The target is a leucine-rich repeat domain-containing protein from Leyella stercorea.

Target sequence: MFNKDKTTLIAYISKEKNYIIPNSVTNIGDGAFWDCESLTSINIPDGVTNIGNGAFLGCKLLTNINIPDGVTNIGNAAFCGCESLTSINIPNSVTAIGNWAFEECKNLPSKTKSDIINRFGKEAFDS

Starting antibody Fv, with heavy (H:) and light (L:) chains each numbered sequentially: VH: EVQLVESGGGLVQPGGSLRLSCAASGFTSRYLAFHWVRQAPGKGLEWVASIYDGFGMTSYADSVKGRFTISADTSKNTAYLQMNSLRAEDTAVYYCARNNKDFGGSYYQYLSYWGQGTLVTVSS VL: DIQMTQSPSSLSASVGDRVTITCRASQSVNNKLAWYQQKPGKAPKLLIYSATNLHSGVPSRFSGSRSGTDFTLTISSLQPEDFATYYCQQSVKGLITFGQGTKVEIK

Co-folded model of the target and the binder:
Amino acid sequence: MFNKDKTTLIAYISKEKNYIIPNSVTNIGDGAFWDCESLTSINIPDGVTNIGNGAFLGCKLLTNINIPDGVTNIGNAAFCGCESLTSINIPNSVTAIGNWAFEECKNLPSKTKSDIINRFGKEAFDS
Amino acid sequence: EVQLVESGGGLVQPGGSLRLSCAASGFTSRYLAFHWVRQAPGKGLEWVASIYDGFGMTSYADSVKGRFTISADTSKNTAYLQMNSLRAEDTAVYYCARNNKDFGGSYYQYLSYWGQGTLVTVSS
Amino acid sequence: DIQMTQSPSSLSASVGDRVTITCRASQSVNNKLAWYQQKPGKAPKLLIYSATNLHSGVPSRFSGSRSGTDFTLTISSLQPEDFATYYCQQSVKGLITFGQGTKVEIK
């Protein structure tokens, strides 16, 4: 489900394991993939600048995600509960990460968690 | 001690409006959800709306979409339910409920704390 | 919308009986199911979360189980304080649905 000009992905309602977001999208809306528990991979288009609050909240089977250069903001709880996520690269363009953005990402390596904390503070995890 | 106290219930005519409040106290965790759940006399539980405080995310039952608005004031640890265009079938006890952090961050839907309820009666 | 069908609507049992209540989801909810107990004039009380996990302070005679989209609440030996109405509850994508309830009465 999209806004009028298809620049914002509002909600993904499919149960597919993989989804290709249209290249017109520049904004992943709040809760766009909330509880998409079948999703194992996702490709975020290069034009995306914002990942909204809770955008991937509860995507339990998502194993990796590439955040494109050009993303500046990752919202509160954006990847909270991505329990299978084993890697994430956060590009230098990201200047803001919301609270709890990576809470319950239990399979992230300790080094990845430390790098996120060093760059953005421990508020990205609820500790 | 954790406490939830609902207020704002009462008698209202069809088409009218009410605003319910849920004051929370004693919670030490941040970014918990508030939920409104109603129960018509002699009937079962019906979820109404949720706000995921600090996330800026809300959800509504189809039966209330467009008529009810949930909001929160994090500085007061209080949630509100603005109910407009009320109908007779909205008559119920309205409970406020919250999760806790014991279930991890991804389980905001498990309602471990409940208020006492406030009665809303929609009648001519 | 996910429908939750609870059965039976009511049952009569004696103290000491094993009681089972079932809840069927119309489509998969994974393990996102809870069970609540409600006594007349009182707010509901959480018993089971994530289909099988006992909430803090709930007696061990309560248990939950899952088989596909079928979920079961079991009371292994019914006690006088267990006569109440029981509800299942699911949540998917921030939408919450309760079953219609099962009233457990004294036989």

All structures and changes in binding described here were predicted by computation, and none was confirmed by measurement.

The first trial made the substitution H:Y31K in CDR-H1, and the variant's predicted interaction gained strength over the starting design. H:Tyr31 had rested against the target's Trp100. The lysine instead formed salt bridges with the target's Glu103, Glu104 and Asp126, and also packed against Asp126. A long, positively charged side chain probably suited this acidic patch better than an aromatic ring did. The variant became the working design.

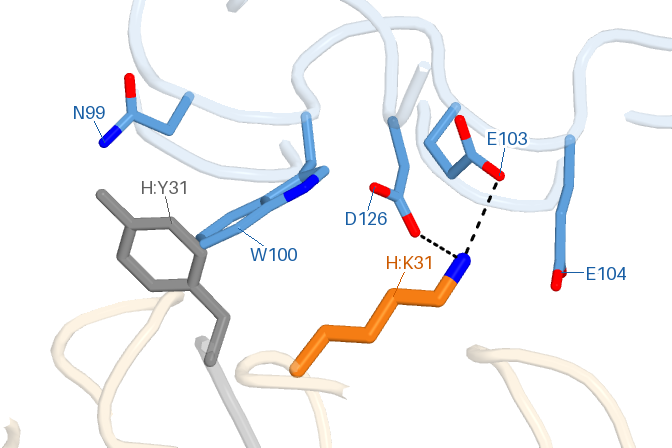
H:Y31K beside the target's Trp100, Glu103, Glu104 and Asp126, with the old side chain gray, the new one orange and target residues blue. Here and below, any dashes link polar atoms that lie close in one sampled model; the description keeps to bonds found in a majority of the models.

The H:G105R + L:V92L + L:K93G variant was predicted to bind the target better. In CDR-H3, H:Gly105 had offered a backbone hydrogen bond to the target's Glu104, whereas arginine formed a salt bridge with that residue and packed against it and Cys80. In CDR-L3, L:Val92 had made no lasting contact, and leucine just grazed the target's Asp35. L:Lys93 had hydrogen-bonded to the backbone of the target's Tyr12 and Trp34, while glycine used its own backbone to bond with Asp35.

The added charge pairing may have helped, but the pose also shifted, and no single substitution could be credited. All three were carried forward.

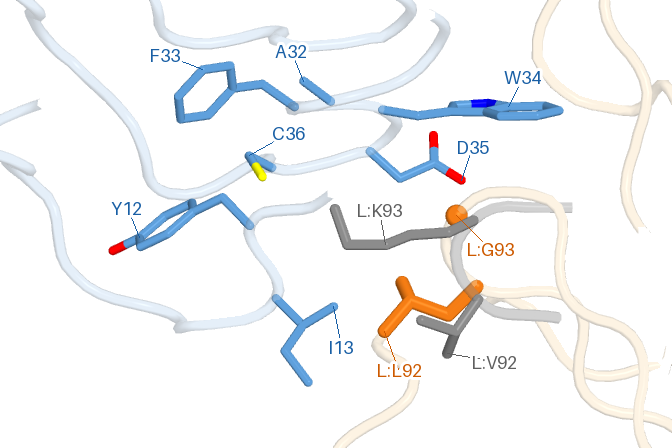
L:V92L and L:K93G near the target's Tyr12, Trp34 and Asp35.

With H:K31R + H:F55H, the modelled association with the target deteriorated sharply. In the working design, H:Lys31 lay against the target's Trp100 and paired with Glu103 and Asp126; arginine engaged only Glu103. In CDR-H2, H:Phe55 had packed against the target's Ala77 and Trp100, with backbone hydrogen bonds to Asn53 and Asn76. The smaller, more polar histidine retained only Trp100 and Asn76. L:Asn30 also lost its hydrogen bond to the target's Glu37. Keeping a positive charge and a ring was apparently not enough, though either substitution could have caused the decline. Neither was kept.

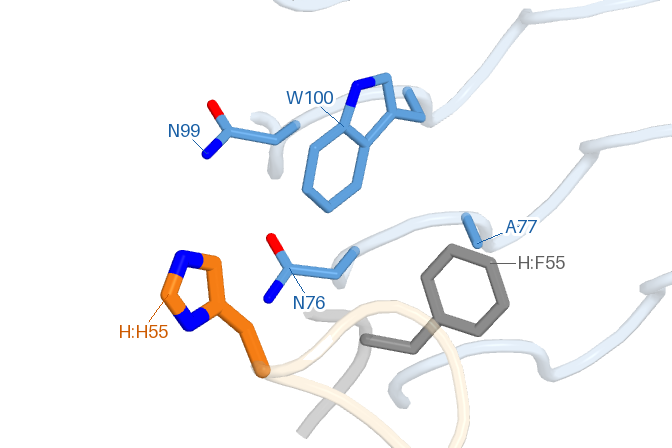
H:F55H near the target's Asn76, Ala77 and Trp100.

For predicted binding, L:K32A + L:G94Y was detrimental. L:Lys32 in CDR-L1 had packed against the target's Asp35 and formed a salt bridge with it, and alanine held no stable contact. L:Gly94 in CDR-L3 had only brushed the target's Trp34, whereas tyrosine lay against Gly31 and Trp34. The pose moved, bringing H:Met57 onto the target's Asp30 and H:Tyr107 onto Leu57 and Gly58. The extra packing may have failed to repay the lost salt bridge, or the bulky tyrosine may have pushed the binder into a poorer fit. The working design stayed as it was.

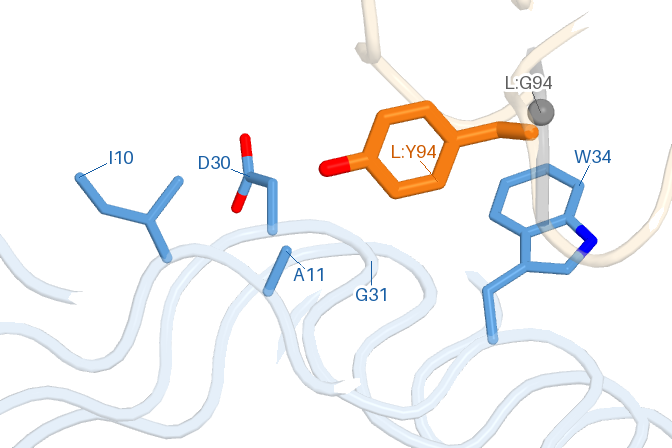
L:G94Y near the target's Gly31 and Trp34.

Once L:K32R was introduced, the predicted interaction persisted at about the same strength. Arginine gave up the lysine's packing against the target's Asp35 but formed salt bridges with both Asp35 and Glu37. Either basic side chain seemed able to serve this acidic pair, and the additional salt bridge brought no clear advantage. Lysine was retained.

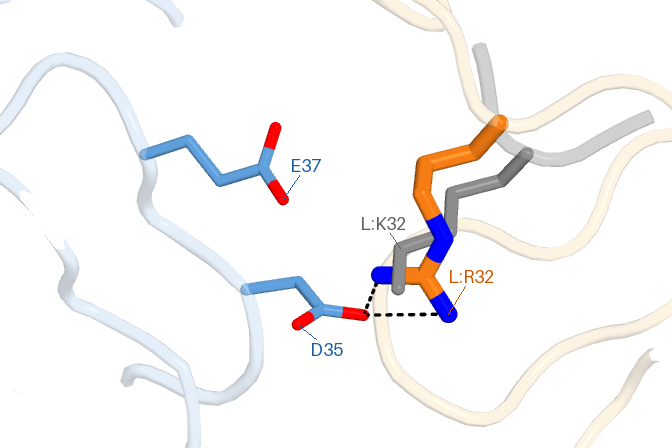
L:K32R beside the target's Asp35 and Glu37.

The computed interaction of the H:M57T variant lost a great deal of strength against the working design. H:Met57 in CDR-H2 had packed against the target's Trp34, Asn53 and Gly54. With threonine, the complex could not be modelled reliably, so its contacts were unknown. Methionine is long, flexible and nonpolar, and a short, branched, polar replacement plausibly could not fill the same space. The substitution was discarded.

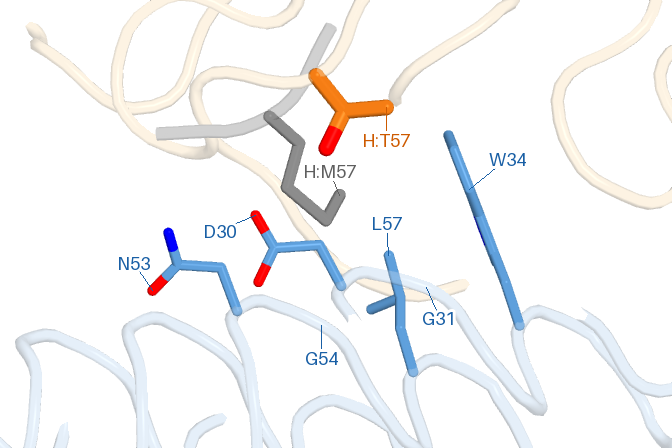
H:M57T with the target's Trp34, Asn53 and Gly54.

The L:S28D variant was expected to bind the target worse. L:Ser28 in CDR-L1 had both touched and hydrogen-bonded to the target's Lys15. Aspartate still touched it, but lost the hydrogen bond and formed no salt bridge despite the opposite charges. As the pose shifted, H:Gln109 met the target's Trp34, while L:Gly93 lost its backbone bond to Asp35. The lost hydrogen bonds may explain the result, since an unpaired carboxylate is costly to draw out of water. Serine stayed.

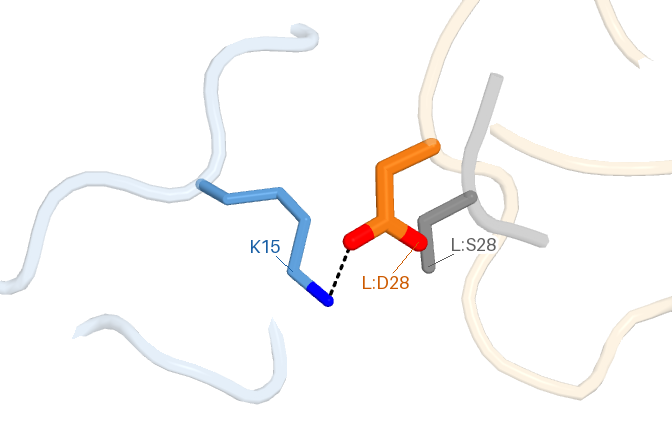
L:S28D beside the target's Lys15.

With H:F55Y, the predicted association seemed to hold. Like phenylalanine, tyrosine packed against the target's Ala77 and Trp100 and made a backbone hydrogen bond to Asn53. It added packing against Leu57 but gave up the backbone bond to Asn76. The shared six-membered ring probably did most of the work, leaving a roughly even trade. The working design was unchanged.

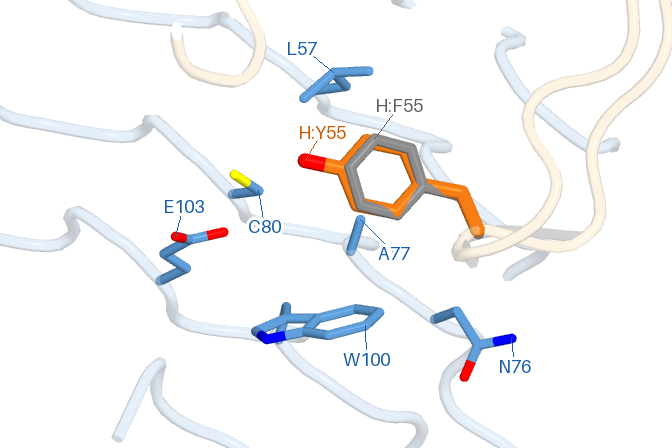
H:F55Y among the target's Leu57, Asn76, Ala77 and Trp100.

As far as computed binding went, H:D53P + H:F55Y was beneficial. Tyrosine made the same contacts as in the previous trial, and neither aspartate nor proline at H:53 touched the target steadily. Elsewhere, L:Ser28 stopped packing against the target's Lys15. Because H:F55Y alone had been neutral, the gain pointed to the proline, by itself or together with the tyrosine. Direct contacts did not explain it, but proline may have stiffened CDR-H2, and it removed a negative charge from a binder facing an acidic surface. Both substitutions entered the working design.

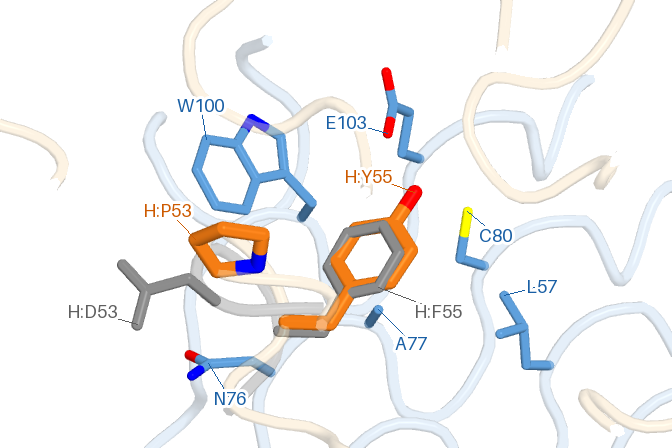
H:D53P and H:F55Y near the target's Leu57, Ala77 and Trp100.

Once H:K31L was introduced, the modelled interaction weakened. Leucine preserved the lysine's packing against the target's Trp100 but could not replace its salt bridge with Glu103. H:Tyr55 also lost contact with Trp100. As with the original tyrosine at H:31, packing alone seemed to be worth less than lysine's combination of packing and charge. Lysine remained.

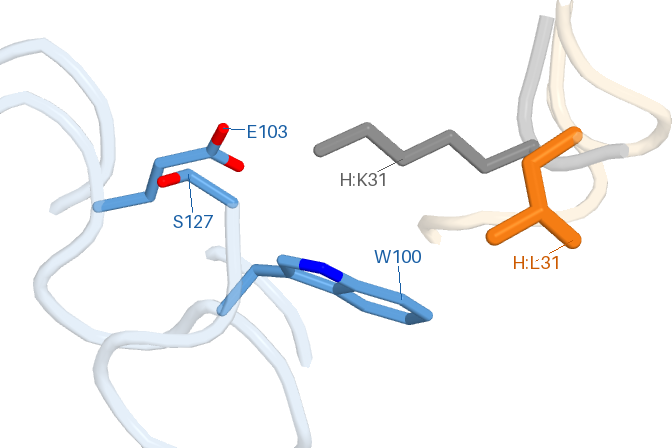
H:K31L beside the target's Trp100 and Glu103.

The predicted interaction of the H:K31S + H:Y55Q + H:G56P variant fell far below that of the working design. No trustworthy pose emerged, so only the earlier contacts could guide interpretation. Serine removed the charge that had paired with the target's Glu103, and glutamine removed the ring that had covered Leu57, Ala77 and Trp100. Proline restricted the backbone where H:Gly56 had passed close to the target's Asp30, Asn53 and Asn76. Any of these could have been damaging, and none was carried forward.

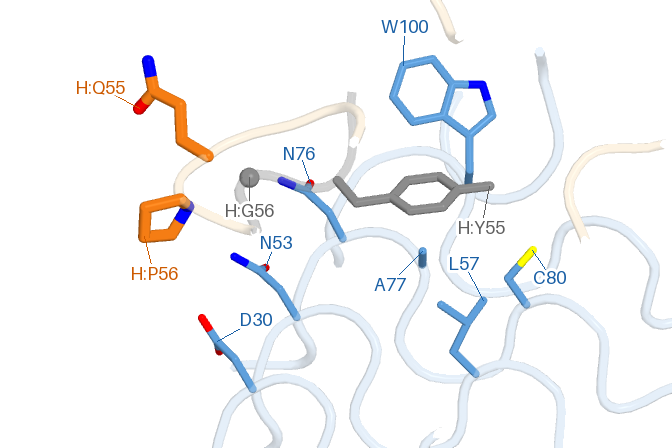
H:Y55Q and H:G56P, with the variant laid onto the earlier design's pose, near the target's Asn53, Leu57, Asn76, Ala77 and Trp100.

The H:R105Y + H:Y107W variant was predicted to bind the target about as well as the working design. H:Arg105 had by then been forming a salt bridge with the target's Glu83. Tyrosine hydrogen-bonded to that residue and spread over Leu57, Gly58, Cys80, Gly81 and Glu104. Meanwhile, H:Tyr107 had packed against the target's Leu57, and tryptophan found no regular partner. Gains at one position may have offset losses at the other. The pair was not adopted.

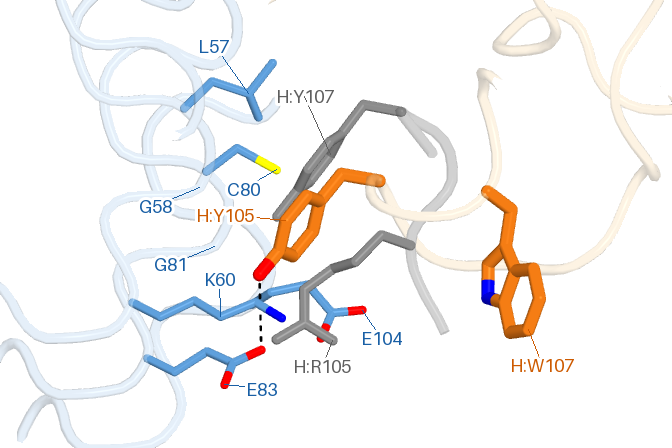
H:R105Y and H:Y107W near the target's Leu57, Cys80, Glu83 and Glu104.

With H:S106P, the computed association seemed to improve. Neither serine nor proline at this CDR-H3 position made sustained contact with the target. Elsewhere, H:Tyr55 regained a backbone hydrogen bond to the target's Asn76, and L:Ser28 again packed against Lys15. The effect was presumably indirect: proline limits backbone motion and may have held the loop in a shape suited to binding. It joined the working design.

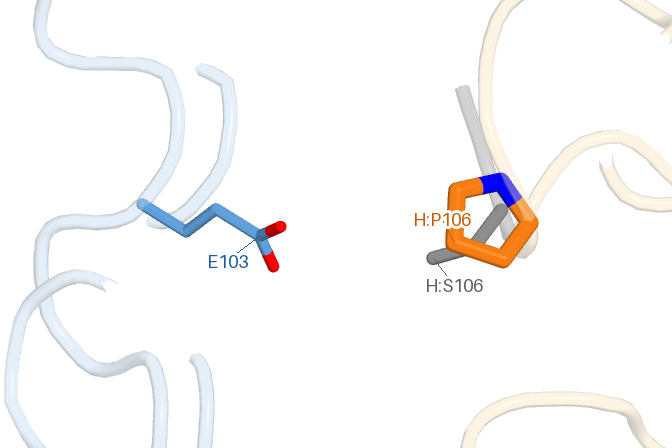
H:S106P with the target's Glu103.

In terms of predicted binding, H:Y52N + H:T58I was beneficial. In CDR-H2, H:Tyr52 had packed against the target's Trp34, and asparagine gave up that contact. Neither threonine nor isoleucine at H:58 engaged the target steadily. The new contacts arose elsewhere: H:Tyr55 against the target's Leu57, H:Tyr107 against Gly58, and a hydrogen bond from L:Asn30 to the backbone of Asp35. The pair may have let neighboring loops settle more closely, although their separate roles were unresolved. Both were kept.

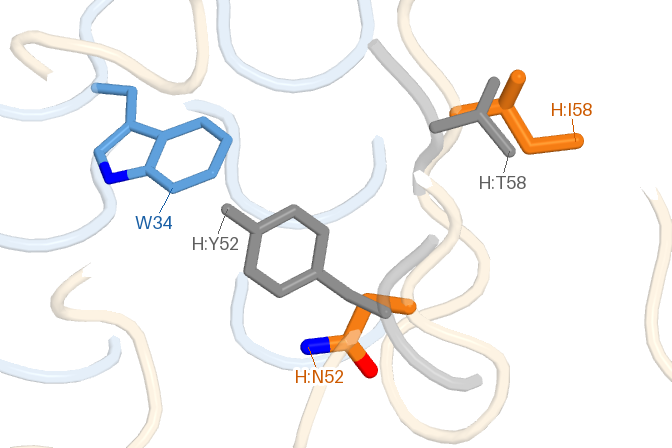
H:Y52N and H:T58I with the target's Trp34.

Once H:G54Q was introduced, the predicted interaction weakened. H:Gly54 had made only glancing contact with the target's Asn76 and Trp100. Glutamine packed against Trp100, and H:Met57 gained contact with Leu57, but H:Tyr55 lost its backbone hydrogen bonds to Asn53 and Asn76. Glycine allows backbone angles that other residues disfavor, so replacing it may have distorted the turn that presented those bonds. Glycine was retained.

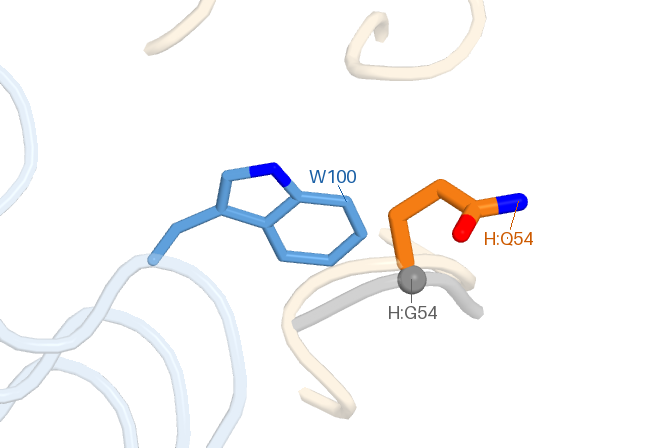
H:G54Q beside the target's Trp100.

The best design overall was therefore the one obtained with H:Y52N + H:T58I. It also carried H:Y31K, H:D53P, H:F55Y, H:G105R, H:S106P, L:V92L and L:K93G. Its interface was modelled with confidence, and it was predicted to bind far better than the starting design.

Final sequence: VH: EVQLVESGGGLVQPGGSLRLSCAASGFTSRKLAFHWVRQAPGKGLEWVASINPGYGMISYADSVKGRFTISADTSKNTAYLQMNSLRAEDTAVYYCARNNKDFGRPYYQYLSYWGQGTLVTVSS VL: DIQMTQSPSSLSASVGDRVTITCRASQSVNNKLAWYQQKPGKAPKLLIYSATNLHSGVPSRFSGSRSGTDFTLTISSLQPEDFATYYCQQSLGGLITFGQGTKVEIK

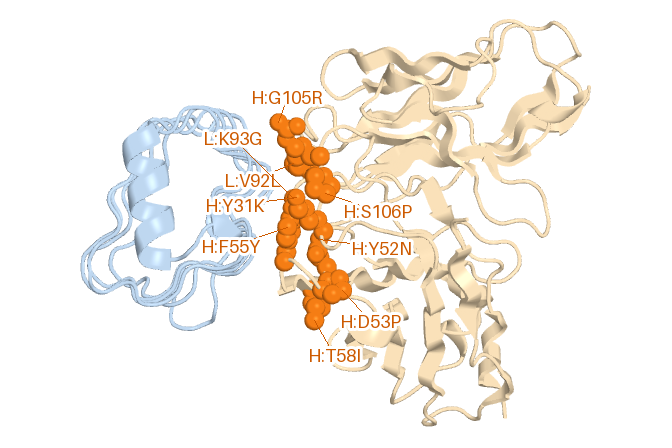
The whole final complex, with the target pale blue, the binder pale orange and side chains that differ from the start shown as orange spheres.

For this target, the predictions favored positive charges facing its acidic patches and close packing on the surface between them. Lysine at H:31 combined packing on the target's Trp100 with a salt bridge to Glu103. Arginine at H:105 paired with the target's Glu83 and Glu104, though it lay near the like-charged Lys106, and tyrosine was tolerated there alongside H:Y107W. At L:32, lysine or arginine suited the target's Asp35 and Glu37.

The favored packing came from tyrosine or phenylalanine at H:55 against the target's Ala77 and Trp100, methionine at H:57 against Trp34, Asn53 and Gly54, and tyrosine at H:107 against Leu57, Gly58 and Cys80. Hydrogen bonds from the backbones of H:Tyr55, H:Gly56 and L:Gly93, and from L:Asn30, completed the fit. Prolines at H:53 and H:106 appeared to help without contacting the target steadily.

The predictions argued against leucine at H:31, threonine at H:57, glutamine at H:54 and aspartate at L:28. Combinations that removed the charge at L:32 or put histidine or glutamine at H:55 also fared poorly. Overall, the models favored preserving the charge pairs and backbone hydrogen bonds over adding contacts at their expense.